# Variant by Variant: A Minibinder Against a VRR-NUC Domain-Containing Protein

The target is a bacterial VRR-NUC domain-containing protein.

Target sequence: MVLQLDEFALIKNPSMNNDKAKWEKASETAHRTSRWAKTMTKWLITKNCKNGAKWHVVNFVGTANSESRGVVDLIAIRKDHRCQNPPIKIGDLFEVVLIQVKGGCAPFPTPEDIVRLKKVAKHHRAQAVVLSEWKPKKRLQLYLLQRNKWIEASPREIF

Starting binder, the first baseline: MIDIKSLSSEELKRLMAKTLDIMYDFAMSDDDSDEAYEIYENALDILDEIEEHKDIDEILRRIQ

Predicted structure:
Amino acid sequence: MVLQLDEFALIKNPSMNNDKAKWEKASETAHRTSRWAKTMTKWLITKNCKNGAKWHVVNFVGTANSESRGVVDLIAIRKDHRCQNPPIKIGDLFEVVLIQVKGGCAPFPTPEDIVRLKKVAKHHRAQAVVLSEWKPKKRLQLYLLQRNKWIEASPREIF
Amino acid sequence: MIDIKSLSSEELKRLMAKTLDIMYDFAMSDDDSDEAYEIYENALDILDEIEEHKDIDEILRRIQ
């Protein structure tokens, strides 16, 4: 029952004759990538949380249709151990990263979305606003929102 | 073809973790060869079958 990686690749593709048109296959792959984009983003954060406090990632997908339509798809939270001014003590605050996830062919956030993200980030004292983009033919890429621009960043630069 | 529906919860967790690791390696690489895409698509096929498993919600909450 335990799969090896090489067996994994061969066994899972037993139908070598699944001859859907290339257009249909590419479209299906993009849709499937989009379905998993939040999970993959959470996995990426977990794998890059090397030292210090572990990030806790909140996914707002609930049961059935409890999914929020807010501009933030994921929130990463951990204890903030920086020095604070009284009466706030070390450990009373949290580091908060707000994350929007774009999978498949979804467009980048509009200028209106960026305004919303900045307001939400200010309200919650977020350390960063991150865009996670995953397209099927491209690597998963994180961007930091700096001013009004999305600047490429590695996971280790953020988490 | 492995019958994913017959796996125990622990076996499914291990399969999910291995599958996500494969996709993580692809997601972080610049490898766009046909061989890499076949592995990626096979990983997606496995994830789609795992998603249908009765214990999937618990597994998704606990993946690392």
């Amino acid at each position: 029952m335990v799969l090896q990686l090489d067996e994994f690749a061969l066994i899972k593709n037993p139908s070598m004759n699944n001859d859907k048109a290339k257009w249909e296959k590419a479209s299906e792959t993009a849709h499937r990538t989009s379905r998993w984009a939040k999970t993959m983003t959470k996995w990426l954060i977990t794998k890059n949380c090397k030292n210090g406090a572990k990030w806790h990632v909140v996914n707002f997908v609930g049961t059935a249709n409890s999914e929020s339509r807010g501009v933030v798809d994921l929130i990463a939270i951990r204890k903030d151990h920086r020095c604070q001014n009284p009466p706030i003590k070390i450990g009373d605050l949290f580091e908060v990263v707000l994350i929007q996830v774009k999978g498949g062919c979804a467009p980048f956030p509009t200028p209106e979305d960026i305004v919303r993200l900045k307001k939400v980030a200010k309200h919650h004292r977020a350390q960063a606003v991150v865009l996670s983009e995953w397209k099927p033919k491209k690597r998963l890429q994180l961007y930091l929102l700096q001013r009004n621009k999305w600047i490429e960043a590695s996971p280790r630069e953020i988490f | 073809m492995i019958d994913i529906k017959s796996l125990s919860s622990e076996e499914l967790k291990r399969l999910m973790a291995k599958t996500l690791d494969i996709m993580y390696d692809f997601a972080m690489s610049d490898d766009d060869s046909d061989e890499a895409y076949e592995i990626y698509e096979n990983a997606l096929d496995i994830l789609d079958e795992i998603e249908e498993h009765k214990d999937i919600d618990e597994i998704l909450r606990r993946i690392q």

Every structure and outcome below is a computer prediction, and none has been tested at the bench.

## 1. p.Ala27Ser

Ala27 sits in the loop after the binder's first helix. It rests against the target's Trp134 and shares a backbone-to-backbone hydrogen bond with the target's Leu140. The change adds a small polar hydroxyl group.

The variant outperforms the starting design in silico by a wide margin and becomes the baseline. Ser27 still touches Trp134, but the bond to Leu140 is no longer seen. The whole binder shifts: Tyr37 and Tyr40 now reach the target's Thr29, and Ile56 reaches its Trp36, while Met16, Thr19 and Met23 each lose a contact. Serine's own contacts don't explain the gain; the new placement may.

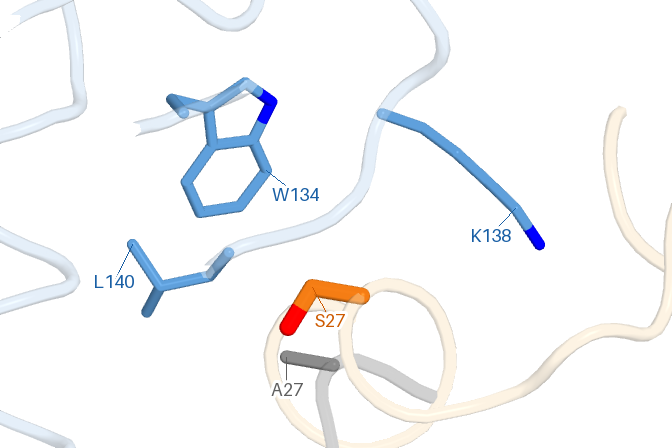
Binder p.Ala27Ser, old side chain in gray and new one in orange, near the target's Trp134, Lys138 and Leu140 in blue. In every panel, a dashed line is a polar contact in that particular model; the discussion ignores those that don't recur across predictions.

## 2. p.Asp34Lys

Asp34 lies on helix 2 of the binder, at the margin of the interface, with only slight contact to the target's Lys22. The change reverses its charge from negative to positive.

This one is expected to hurt, and badly, so the baseline stands. The model no longer places the binder reliably, which leaves no new contacts to interpret. A likely factor is charge: lysine brings a second positive group towards Lys22, where aspartate offered an opposite one.

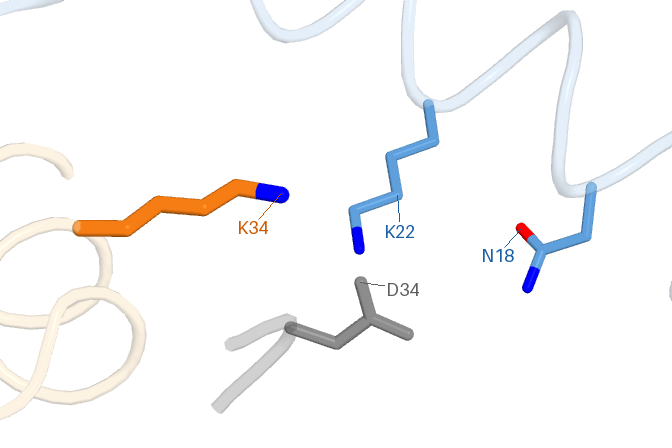
Binder p.Asp34Lys, laid onto the earlier pose, near the target's Asn18 and Lys22.

## 3. p.Leu20Trp

Leu20, on helix 1, lies against the target's Trp43. The change keeps the position largely apolar but makes the side chain much bigger and aromatic.

By the score, the variant is far inferior to the baseline, which is kept. No trustworthy placement emerges, so tryptophan's contacts can't be read. Its extra bulk is a plausible culprit, since the space that holds leucine may not admit a larger ring system.

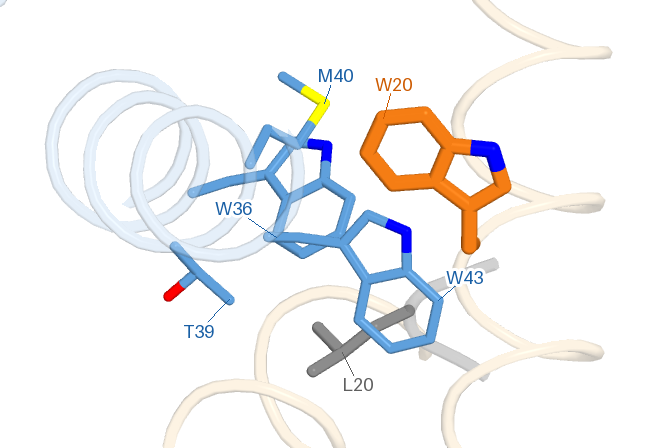
Binder p.Leu20Trp near the target's Trp36, Thr39, Met40 and Trp43.

## 4. p.Leu47Asp

Leu47, on helix 2, presses an apolar side chain against the target's Trp36. The change puts a shorter, negatively charged one there.

The modelled interaction gets much weaker, and the baseline remains as it was. Again the predicted placement is too uncertain to yield contacts. The probable reason is polarity: a charged carboxylate is a poor replacement for leucine against a broad aromatic surface.

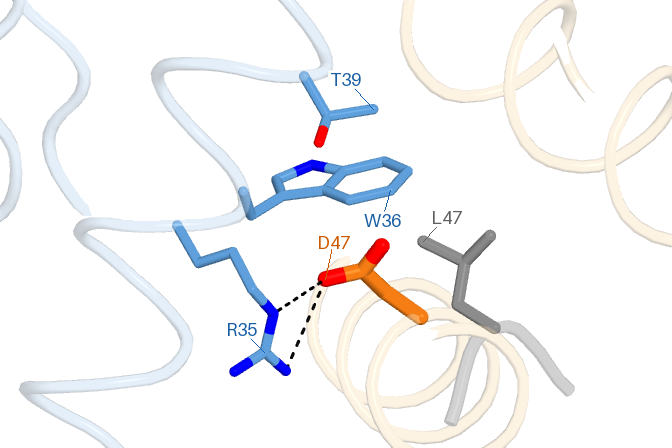
Binder p.Leu47Asp near the target's Arg35, Trp36 and Thr39.

## 5. p.Asp21Glu/Ile63Gln

Two changes arrive together. Asp21, on helix 1, touches and hydrogen-bonds to the target's Trp43 and forms a salt bridge with its Lys47. Ile63, on helix 3, also lies against Trp43. Glutamate keeps the charge on a longer chain; glutamine makes position 63 polar.

The pair underperforms in silico, and the baseline is retained. Glu21 still touches Trp43 but loses both the hydrogen bond and the salt bridge, while Gln63 has only a faint contact left. Ala17 also loses Trp43. New contacts from Met23 and Ser27 to Trp134, and from Tyr24 to Trp43, don't make up for this. The lost contacts probably matter, but the two changes can't be separated here.

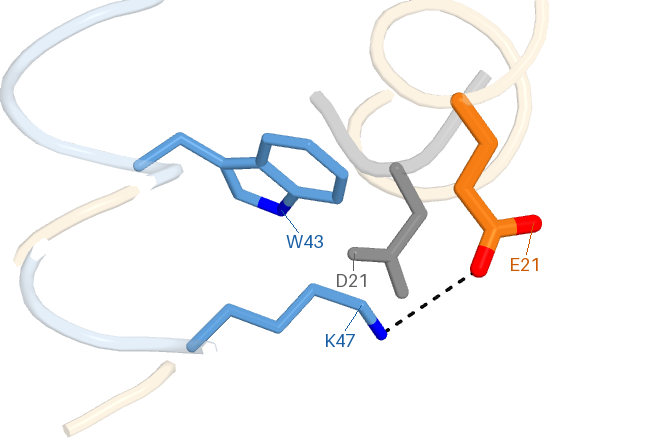
Binder p.Asp21Glu near the target's Trp43 and Lys47.

## 6. p.Met23Arg/Asp57Ile

Met23, on helix 1, touches the target's Trp36 and Met40. Asp57, on helix 3, forms a salt bridge with the target's Lys42. One change introduces a positive charge; the other removes a negative one.

Together they are expected to hurt severely, so nothing is carried forward. The new side chains have no dependable placement. Both changes make the binder more positive near a target surface that includes Lys42, which may be unfavorable, though their shares in the loss stay unknown.

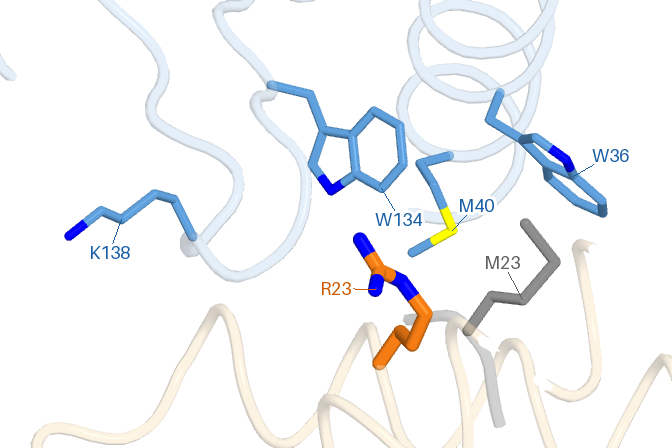
Binder p.Met23Arg near the target's Trp36, Met40, Trp134 and Lys138.

## 7. p.Ile56Glu

Ile56, on helix 3, makes apolar contact with the target's Trp36. The change replaces its branched hydrocarbon chain with a longer, negatively charged one.

The variant falls far below the baseline, which goes forward unaltered. Oddly, Glu56 still touches Trp36, and Met23 even gains Trp134, so the contact list doesn't account for the drop. One possibility is that a charged group is simply less comfortable against the aromatic ring than isoleucine.

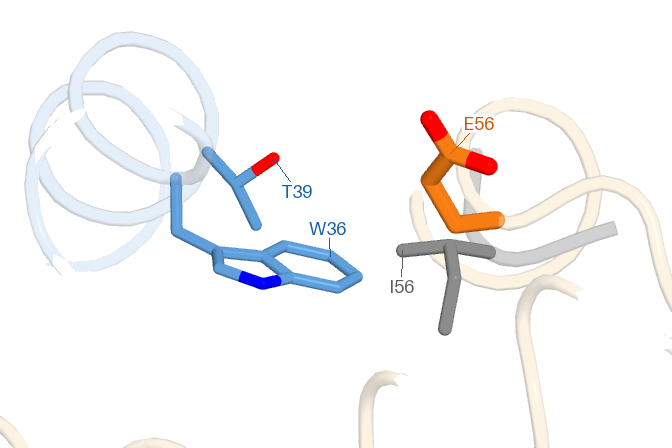
Binder p.Ile56Glu near the target's Trp36 and Thr39.

## 8. p.Asp31Glu

Asp31 belongs to the loop between helices 1 and 2 and has no consistent contact with the target in the baseline. Glutamate carries the same charge on a side chain one carbon longer.

Small as it looks, this change makes the variant greatly inferior by the score, and the baseline holds. The binder's placement becomes unreliable. Contacts offer no explanation; perhaps the loop tolerates the extra length poorly.

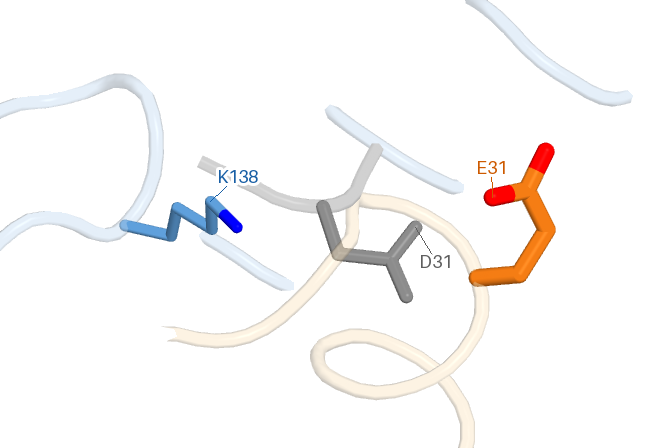
Binder p.Asp31Glu, laid onto the earlier pose, near the target's Lys138.

## 9. p.Met23Arg/Phe26Tyr

The arginine at position 23 returns with a different partner. Met23 touches the target's Trp36 and Met40; Phe26, in the loop after helix 1, lies against the target's Lys138. Tyrosine keeps the aromatic ring and adds a hydroxyl.

The modelled interaction weakens drastically, leaving the baseline in place. Neither new side chain can be located with confidence. Arginine's charge may suit the apolar surroundings of Trp36 and Met40 badly, but it has now appeared only in pairs, so the blame remains shared.

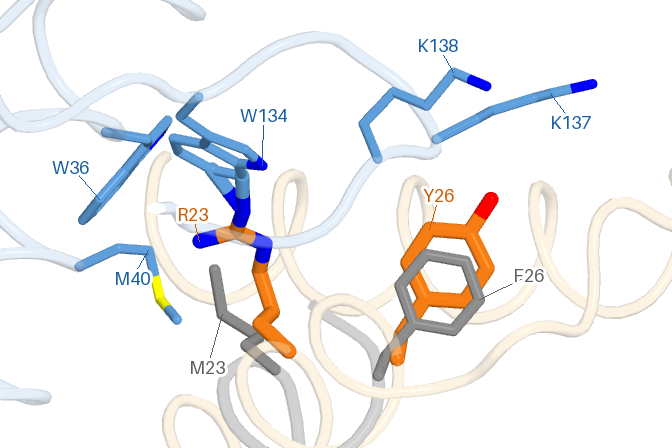
Binder p.Met23Arg/Phe26Tyr near the target's Trp36, Met40, Trp134, Lys137 and Lys138.

## 10. p.Glu41Asn/Ile56Phe

Glu41, on helix 2, forms a salt bridge with the target's Lys25 and a hydrogen bond with its Thr29. Ile56 lies against the target's Trp36. Asparagine removes a charge; phenylalanine keeps position 56 apolar but makes it larger and aromatic.

This variant underperforms too, though less dramatically, and is not adopted. Asn41 hydrogen-bonds to Thr29 and Arg32 but can't replace the salt bridge to Lys25. Phe56 keeps Trp36, while neighboring Asp57 loses its salt bridge with Lys42. Fewer charge pairs with a basic surface may explain the result, without showing which change costs more.

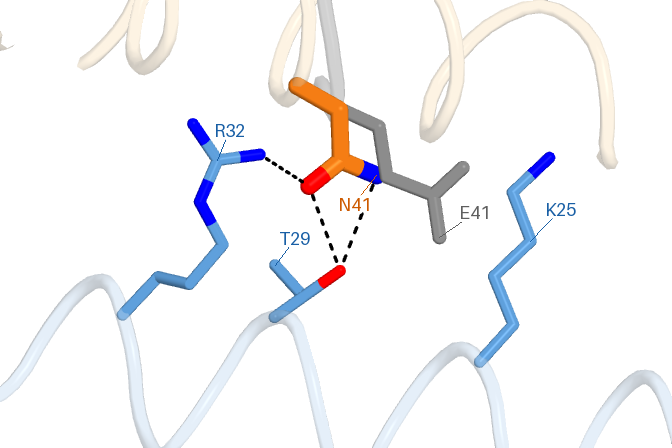
Binder p.Glu41Asn near the target's Lys25, Thr29 and Arg32.

## 11. p.Ile63Glu

Ile63, near the end of helix 3, lies against the target's Trp43. This time it changes alone, to a negatively charged side chain.

The variant is inferior by the score, and the baseline survives. Glu63 has no lasting contact with the target. The likely reason is the loss of an apolar partner for Trp43.

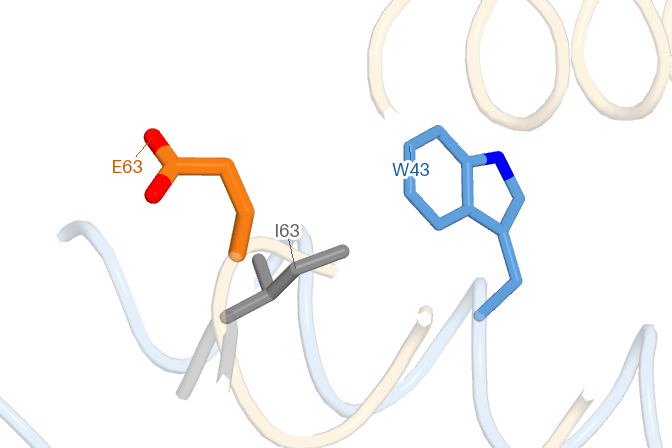
Binder p.Ile63Glu near the target's Trp43.

## 12. p.Asp34Gln/Tyr40Lys

Asp34 has its slight contact with the target's Lys22. Tyr40, also on helix 2, touches the target's Thr29 and Trp134 and hydrogen-bonds to its Thr33. Glutamine removes a negative charge; lysine swaps an aromatic ring for a flexible, positive chain.

The pair is expected to hurt a great deal, so the baseline is unchanged. Neither new residue keeps a contact with the target, and the binder shifts. Met23 gains Trp134 and Asp30 gains a salt bridge with Arg139, evidently too little to compensate. Losing tyrosine's contacts is a reasonable suspect, but the pairing prevents a verdict.

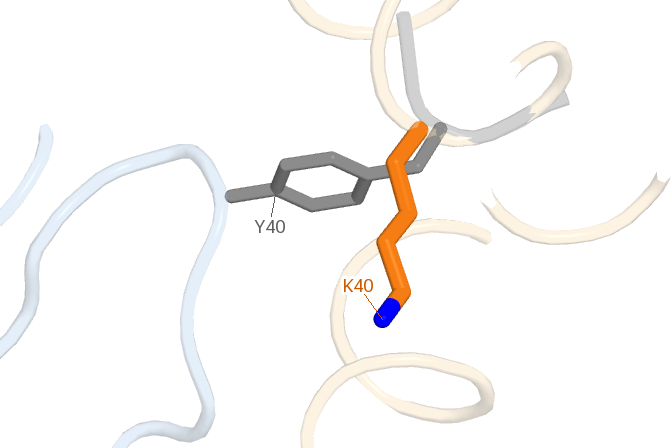
Binder p.Tyr40Lys, with the old binder laid onto the new pose and no target residue close enough to be drawn.

## 13. p.Asp32Glu

Asp32 neighbors Asp31 in the loop and likewise shows no consistent target contact in the baseline. The change again preserves charge and adds length.

The variant trails the baseline by a large margin and is set aside. Its placement can't be trusted, and the contacts don't say why. As at position 31, the longer side chain may disturb the loop.

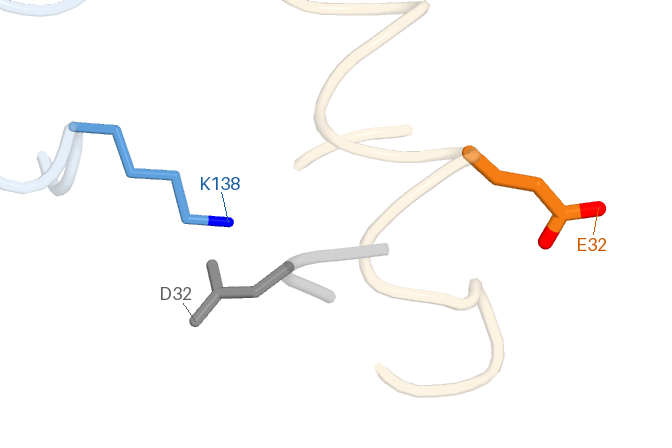
Binder p.Asp32Glu, laid onto the earlier pose, near the target's Lys138.

## 14. p.Leu20Val

Leu20, on helix 1, touches the target's Trp43. Valine is apolar as well, but shorter.

The modelled interaction becomes far weaker, and the baseline stays. Val20 touches both Met40 and Trp43, and Met23, Phe26 and Leu44 gain contacts with Trp134, Lys137 and Trp36 respectively; only Ala17 loses one, with Trp43. The contact list therefore doesn't explain the drop. With tryptophan also failing here, side-chain size may be critical in both directions.

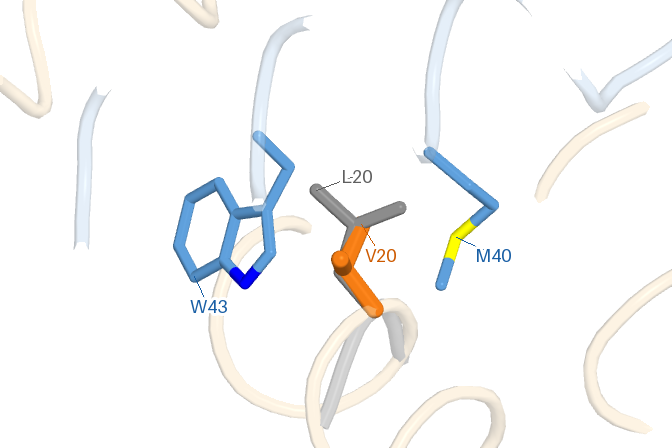
Binder p.Leu20Val, with the old binder laid onto the new pose, near the target's Met40 and Trp43.

## 15. p.Ala17Asp/Leu44Phe

Ala17, on helix 1, touches the target's Trp43. Leu44, on helix 2, lies against the target's Arg32. One change adds a negative charge; the other, a larger aromatic side chain.

The pair is superior to the baseline by the score, by a clear but not huge step, and replaces it. Asp17 hydrogen-bonds to Trp43. Phe44 touches Arg32, Thr33, Trp36 and Trp134, and its backbone hydrogen-bonds to Arg32. Met23 gains Trp134, and Tyr24 gains Trp43 and Arg139; Asp21 loses its hydrogen bond to Trp43, and Tyr40 loses Thr29 and Thr33. Phenylalanine's broader apolar contact probably helps, but the credit can't be divided.

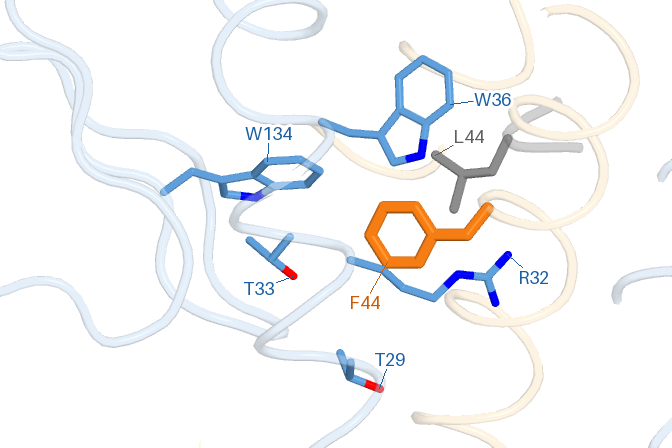
Binder p.Leu44Phe near the target's Thr29, Arg32, Thr33, Trp36 and Trp134.

## 16. p.Met28Gln/Asp32Gly

In the new baseline, Met28, in the loop after helix 1, has no lasting target contact. Asp32 now touches the target's Lys22, hydrogen-bonds to it through its own backbone, and forms a salt bridge with the target's Lys137. Glutamine adds polarity; glycine removes the side chain altogether.

The variant underperforms in silico, so the baseline is kept. Gln28's side chain gains a hydrogen bond to the backbone of Leu140, and Glu41 gains Thr29 and Arg32, but Gly32 keeps no contact. Asp21, Tyr24 and Asp31 also lose contacts, with Lys47, Arg139 and Lys137. The missing negative charge at position 32 is a likely contributor, though not an isolated one.

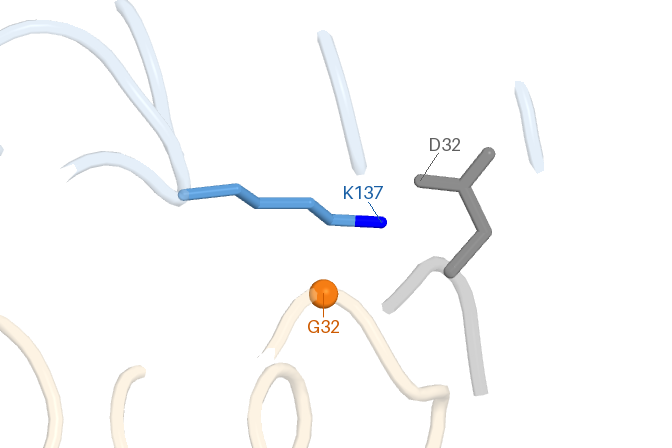
Binder p.Asp32Gly, with the old binder laid onto the new pose, near the target's Lys137.

## The best design

The best design is the p.Ala17Asp/Leu44Phe variant built on p.Ala27Ser. It is predicted to be far superior to the starting binder.

Final sequence: MIDIKSLSSEELKRLMDKTLDIMYDFSMSDDDSDEAYEIYENAFDILDEIEEHKDIDEILRRIQ

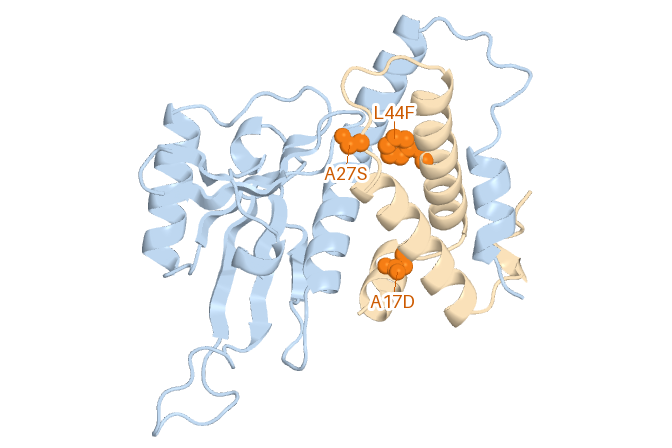
The final complex, target in pale blue and binder in pale orange, with the changed side chains Asp17, Ser27 and Phe44 as orange spheres.

## What this target wants from a binder

The predictions favor apolar side chains facing the target's Trp36 and Trp43. Positions 20, 47, 56 and 63 carry this part of the interface. Leucine suits position 20, where both larger and smaller replacements fail. Acidic replacements at 47, 56 and 63 each hurt on their own. Phenylalanine at 44 looks promising beside Trp36 and Trp134, but it was tested only together with Asp17.

Around this apolar core, the target offers many lysines and arginines, and the final model meets them with acids: Asp21 with Lys47, Asp34 with Lys25, Asp45 with Arg32, Asp48 with Arg32 and Arg35, Glu51 with Arg35, and Asp57 with Lys42. Lysine at position 34 is predicted to be very harmful, so adding positive charge there is best avoided. Arginine at 23 and lysine at 40 also look unwise, though neither was tested alone.

The loop deserves equal care. Aspartate is favored at 31 and 32, where even glutamate does badly, and serine at 27 brings a large predicted gain. The contacts don't fully explain these effects, a reminder that a residue can matter to a model beyond what it touches.